Student: The target is an RNA polymerase sigma factor 70 region 4 type 2 domain-containing protein from Bacillota.

Target sequence: MIKMNEKKLNMFAKQEEYAALRNFIKIVESSGEGGMAASVKRAIDRELTRRQRQMVYMYYLEQMRMQDIADELGLSISSVSRTIKRGRRRLKSCLRYGGKALMDAMED

Starting nanobody, numbered sequentially along the chain: EVQLLESGGGEVQPGGSLRLSCAASGFFISIRHMSWYRQAPGKQREWVSTIWDDGSIKYAESVKGRFTISRDNAKNTLYLQMSSLRAEDTAVYYCAKIRLSSPGWANAIPDYWGQGTLVTVKP

Modelled complex:
């Protein structure tokens, strides 16, 4: 048998994405970088709604389970899941933007 | 782990000003409700001011027009600018993290406190 279990492969991809997005937010939110980090942070603030940013930060940066987020905010888990999904999509767009901006800054 | 560390307290003359700081770690103040409380000697802890996650602000009536709550999200730090200080403002001031959702919020209880910083307004 030469192909991986589809569930296992999908789970592995989700773990890598989670780690990548968490690391991206950590870098953006650290106060050690100059204008590039601030520029990317402004893009996140512009592209995500306040609720999306709140839940994305709770989920990825504070590492809360979706049920714990739902309990704290007084929302259903399905509402939290949908909001995180939408916020994740916007965050991934910012990741591509941030990467280009950082590369451009490094070449100056 | 959540930590709140207040600083900036001290002795001041009546009519003077002080700025208190509260450095937060283990969570992000930009996505939370944050409050200042104070406790005078022999009194119960009382609410001073709250800044909500959306940036809206409220003050206790006793401090309106004299105190200003603010935050620096980049430094993850909450501030209380106090001016026109009076003897009755003498207290230990506490920074607090508030639960994000609480039906009947008026009865909600802070879930984390700092150690406090003493403000003394000389007679």

All structures and binding outcomes here are computed predictions, untested by experiment.

The first trial makes the binder edits I31N, R32K and D54Q. In CDR1, Ile31 rests against target Gln54 and Tyr57, its backbone hydrogen-bonding to the former, while Arg32 forms salt bridges with target Glu62 and Glu72. Asp54 in CDR2 grazes target Arg50. Is this a gain or a loss?

Tutor: A predicted loss. The variant has no reliable placement on the target. Losing a nonpolar contact and altering the salt bridges could both contribute.

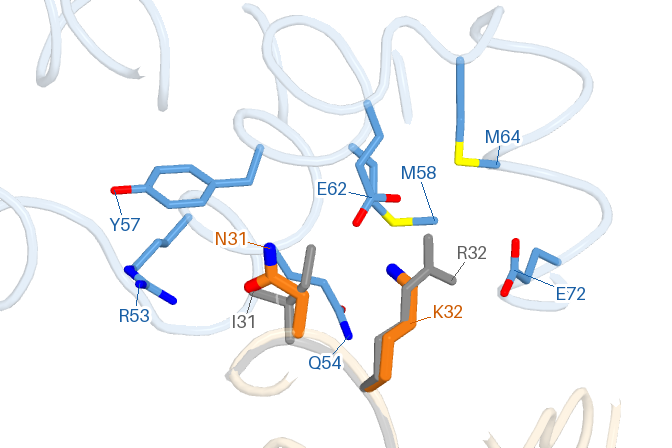
I31N and R32K overlaid on the starting pose near target Gln54, Tyr57, Glu62 and Glu72, with old side chains gray, new ones orange and target residues blue. Here and below, any dashes link polar atoms that lie close in one sampled model; the text goes by what most predictions agree on, which may be fewer bonds.

Student: What would you expect from F28P with R32Q? Binder Phe28 lies against target Leu61, and its backbone hydrogen-bonds to target Glu62.

Tutor: Expect weaker binding, likely. No convincing complex emerges. Glutamine lacks the charge for salt bridges, and proline may distort the CDR1 backbone.

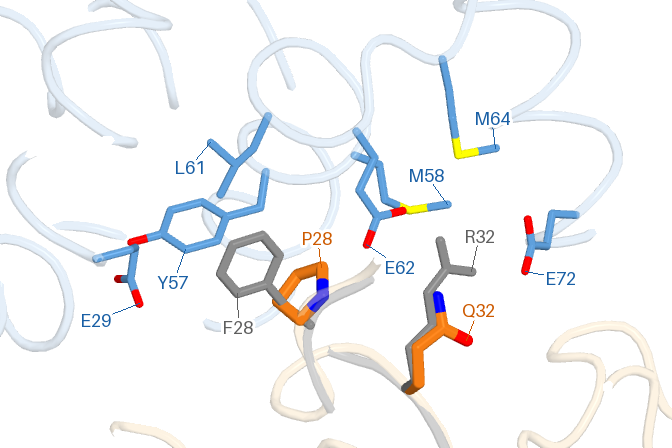
F28P and R32Q overlaid on the starting pose near target Leu61, Glu62 and Glu72.

Student: What do F27K, D53E and S101K do to binding? Binder Phe27 touches target Glu62, Asp53 hydrogen-bonds to target Gln54, and Ser101 in CDR3 pairs backbone to backbone with target Glu72.

Tutor: They weaken it in the prediction, leaving the new contacts uncertain. The longer glutamate may overshoot its hydrogen-bond partner, but either lysine could also be responsible.

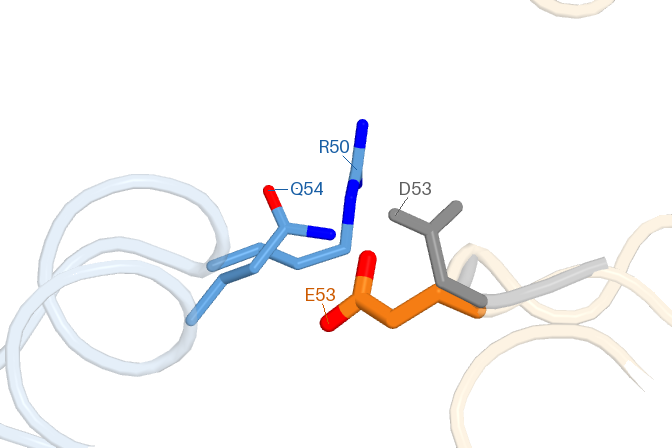
D53E overlaid on the starting pose near target Arg50 and Gln54.

Student: Do R32K, D53Q and R99E give the target a stronger partner than the incumbent? Arg99 in CDR3 only brushes target Asp71 and Glu72.

Tutor: No, a predicted weaker one, with no dependable pose. Glutamate beside two acidic target residues may be repelled, though the other edits also alter polar contacts.

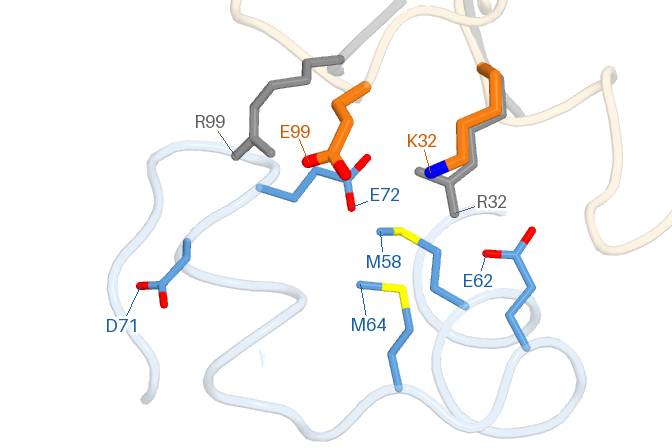
R32K and R99E overlaid on the starting pose near target Glu62, Asp71 and Glu72.

Student: Does binding survive S30D and D54P intact? Binder Ser30 and Asp54 lightly touch target Arg53 and Arg50, respectively.

Tutor: No, it is predicted to weaken, and the binder's position becomes unclear. Such faint contacts don't explain that; perhaps proline strains CDR2.

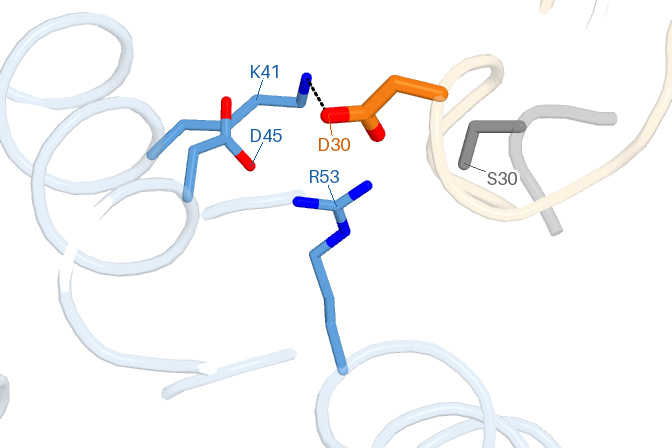
S30D with target Lys41, Asp45 and Arg53.

Student: Tell me whether R32K alone, at the bridge to target Glu62 and Glu72, leaves binding better or worse.

Tutor: Worse, as modelled, and this edit suffices to lose a credible pose. Positive charge alone seems insufficient. Arginine's broad guanidinium group can probably span both glutamates in a way lysine's single amine cannot.

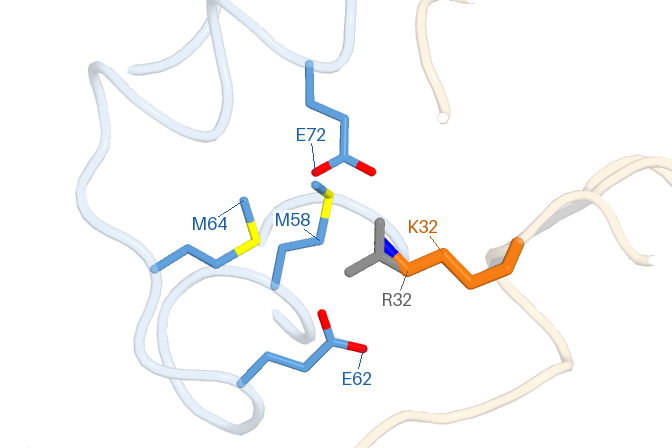
R32K overlaid on the starting pose near target Met58, Glu62, Met64 and Glu72.

Student: Is F27R, replacing the ring against target Glu62, a gain or a loss?

Tutor: Seemingly a loss, with no settled complex predicted. A neighboring glutamate does not guarantee a useful salt bridge. This position may prefer nonpolar packing, which also fits the trial containing F27K.

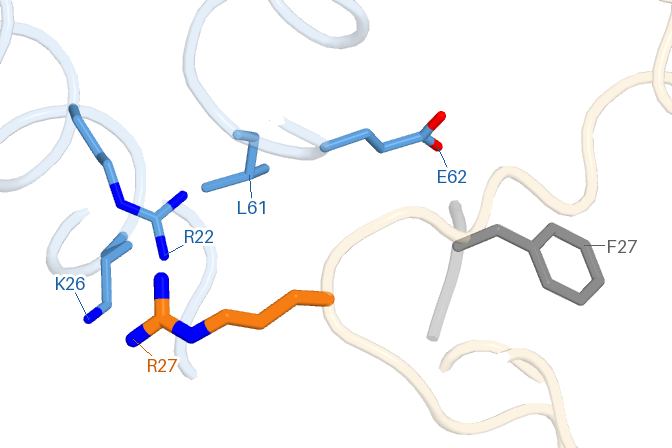
F27R overlaid on the starting pose near target Arg22, Lys26, Leu61 and Glu62.

Student: What would you expect from R32L and S101D? Both original residues engage target Glu72, one by charge and one through the backbone.

Tutor: Expect weaker binding, with no trustworthy pose. Leucine cannot form either salt bridge, and aspartate brings negative charge toward an acidic patch.

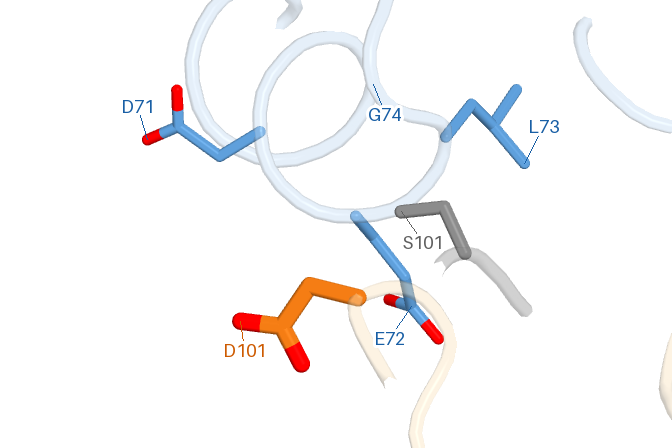
S101D overlaid on the starting pose near target Asp71, Glu72, Leu73 and Gly74.

Student: What do R99K, A106P and I109E do to binding? Of these CDR3 residues, Arg99 skims target Asp71 and Glu72, while the others make no lasting contact.

Tutor: They strengthen predicted binding, and this variant becomes the incumbent. Binder Lys99 settles against target Glu72, and Phe28 gains packing with target Glu62. Lysine may fit better, or the other edits may shape the loop; the trial cannot separate them.

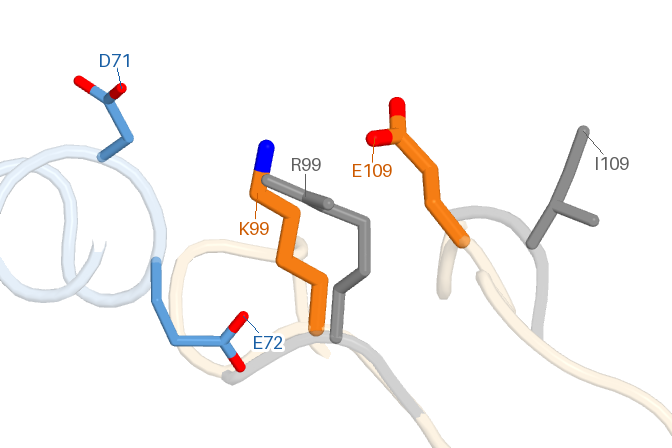
R99K and I109E with target Asp71 and Glu72.

Student: Do W52R, K99P and E109A make a stronger partner than this incumbent? Binder Lys99 leans on target Glu72, whereas Trp52 in CDR2 and Glu109 in CDR3 have no consistent contact.

Tutor: No, a roughly equivalent one by prediction, so the incumbent stays. Binder Pro99 hardly reaches target Glu72, to whose backbone Leu100 gains a hydrogen bond as Ser101 loses one. Packing of Ile31 on target Tyr57 and Leu100 on target Met58 also goes. The rearrangements may offset one another, and lysine seems dispensable at binder position 99.

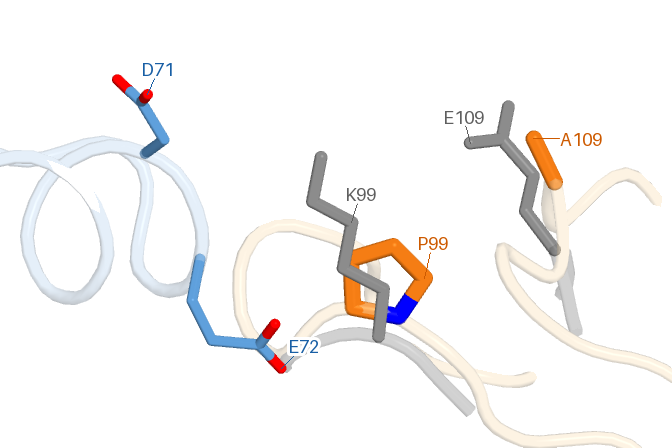
K99P and E109A with target Asp71 and Glu72.

Student: Does binding survive F28Y and D53Q intact? Binder Phe28 contacts target Leu61 and Glu62, and Asp53 hydrogen-bonds to target Gln54.

Tutor: No, modelled binding weakens, and no clear arrangement remains. Tyrosine's hydroxyl may be hard to accommodate, or binder position 53 may need a short acid.

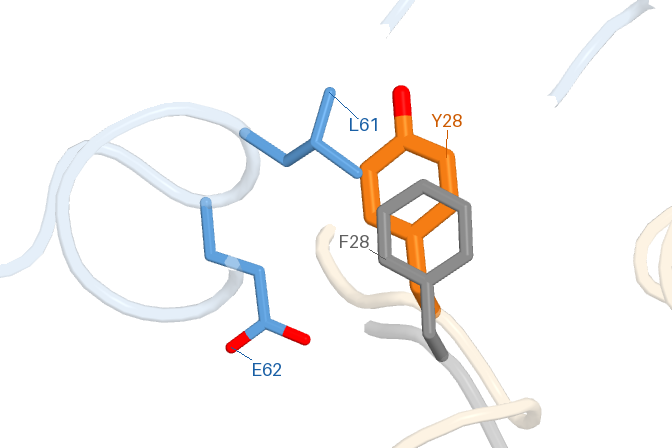
F28Y with target Leu61 and Glu62.

Student: Tell me whether F27I and W52Y leave binding better or worse. Binder Phe27 now only grazes target Glu62, and Trp52 has no steady target partner.

Tutor: Far better, by prediction, and both edits carry forward. Binder Ile27 sits against target Glu62 as Phe28 gives up its packing there, and Arg32 adds packing with target Glu72. A compact, branched side chain may seat CDR1 better. Binder Tyr52 makes no stable contact but could help indirectly.

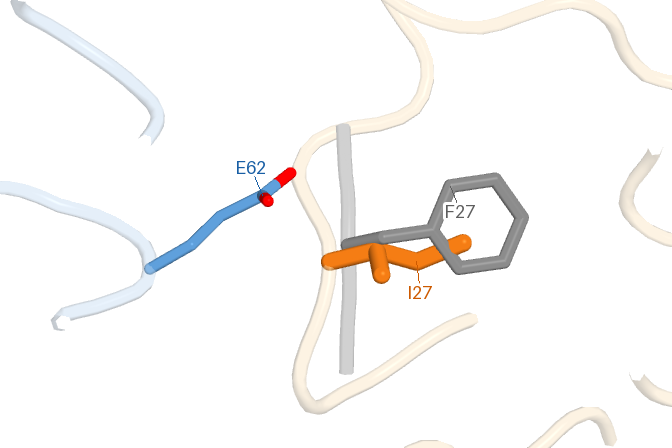
F27I with target Glu62.

Student: Are K99Y, L100Q and S101Y a gain or a loss? Binder Lys99 touches target Glu72, Leu100 nestles among target Met58, Glu72 and Leu73, and Ser101 meets target Leu73. The latter two binder residues also hydrogen-bond to target Glu72.

Tutor: A computed loss. Binder Tyr99 touches target Glu72 and hydrogen-bonds to the backbone of target Asp71, while Tyr101 keeps the backbone pairing and meets target Gly74. However, Gln100 loses target Met58 and its hydrogen bond, and Arg32 loses its added packing. Putting a polar amide on a nonpolar patch plausibly outweighs the new contacts.

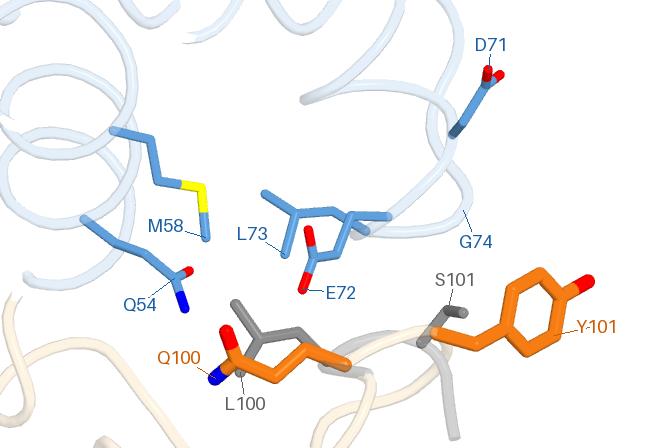
L100Q and S101Y with target Met58, Glu72, Leu73 and Gly74.

Student: What would you expect from L100Q and S101Y with I27F, which replaces the isoleucine against target Glu62?

Tutor: Expect much weaker binding. Binder Phe27 scarcely reaches target Glu62, Gln100 again misses target Met58, and Tyr101 touches target Leu73 and Gly74 without the backbone pairing. Binder Arg32 and Lys99 lose packing with target Glu72. The steeper drop suggests Ile27 matters, although the preceding trial also differs at position 99.

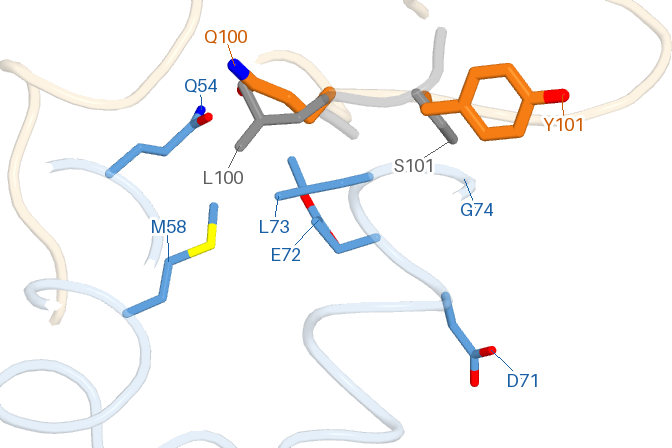
L100Q and S101Y with target Gln54, Met58, Glu72, Leu73 and Gly74.

Student: What does S30G do to binding? Binder Ser30 makes only glancing contact with target Arg53.

Tutor: It strengthens modelled binding and joins the incumbent. Glycine still just brushes target Arg53, but the binder's framework Ala74 now meets the target's own Ser30. Target Glu72 loses packing from binder Arg32 and Lys99 and its backbone pairing with Ser101. The contacts don't clearly explain the gain; glycine's flexibility may let CDR1 relax.

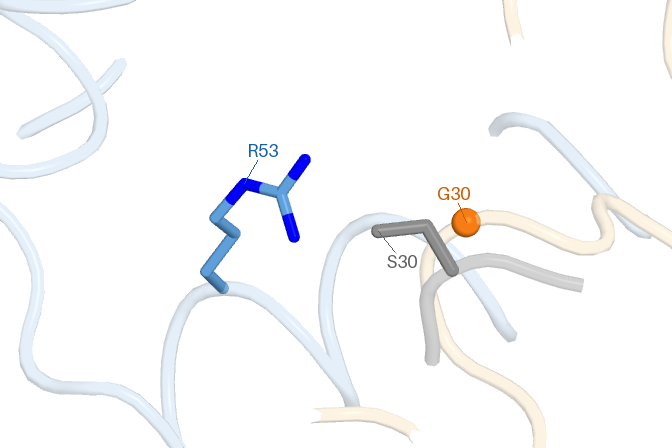
S30G with target Arg53.

Student: Do G26K, F28E and I31F give the target a stronger partner? Binder Gly26 grazes target Glu62, Phe28 now lies among target Glu29, Tyr57 and Leu61, and Ile31 among target Gln54, Tyr57 and Met58.

Tutor: No, a far weaker one is predicted, and the pose shifts. Binder Lys26 finds no steady partner, Glu28 loses target Glu29 and Tyr57 while pressing on target Glu62, and Phe31 loses target Met58. Binder Ile27 and Ala74 lose their packing too. An acid among glutamates and a bulky ring in isoleucine's place are both plausible causes.

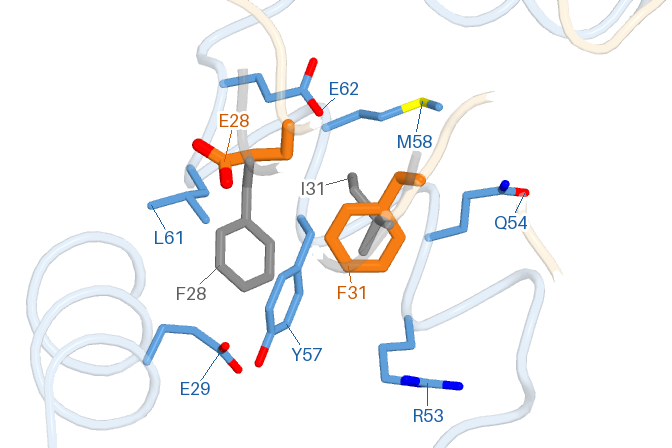
I31F and F28E with target Glu29, Gln54, Tyr57, Met58, Leu61 and Glu62.

Student: Does binding survive F28L and R32K intact? They replace that same ring at binder position 28 and the arginine bridging target Glu62 and Glu72.

Tutor: No, predicted binding weakens greatly, with no reliable pose. R32K is unfavorable alone in the starting design, so leucine's share is uncertain.

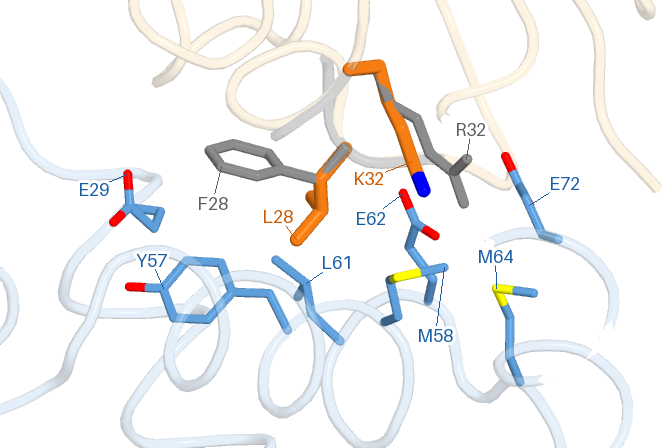
F28L and R32K overlaid on the incumbent's pose near target Tyr57, Leu61, Glu62 and Glu72.

Student: Which design is best overall?

Tutor: The one carrying F27I, S30G, W52Y, R99K, A106P and I109E, which has a confidently modelled interface and is predicted to bind far better than the start.

Final sequence: EVQLLESGGGEVQPGGSLRLSCAASGIFIGIRHMSWYRQAPGKQREWVSTIYDDGSIKYAESVKGRFTISRDNAKNTLYLQMSSLRAEDTAVYYCAKIKLSSPGWPNAEPDYWGQGTLVTVKP

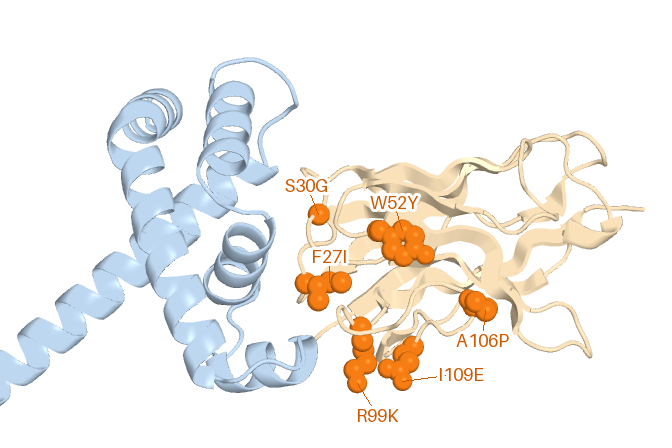
The final complex, with the target pale blue, the binder pale orange and side chains that differ from the start as orange spheres.

Student: What does this target want from a binder?

Tutor: The predictions favor nonpolar packing on its helices, flanked by salt bridges. In CDR1, that means an arginine at 32 spanning target Glu62 and Glu72, the Phe28 ring against target Tyr57 and Leu61, and branched Ile31 against target Gln54, Tyr57 and Met58. Glycine is favored at binder position 30, as is Ile27 in company with Tyr52.

In CDR2, the short acid Asp53 pairs with target Arg50 and hydrogen-bonds to target Gln54. In CDR3, nonpolar Leu100 covers target Met58 and Leu73, small Ser101 hydrogen-bonds to the backbone of target Glu72, and Lys97 forms a salt bridge with that glutamate.

The predictions argue most directly against lysine at binder position 32 and arginine at 27. More tentatively, since these edits come only in combinations, they discourage replacing binder Phe28, Ile31, Asp53 or Leu100, putting proline at 54, and adding acids facing target Asp71 and Glu72.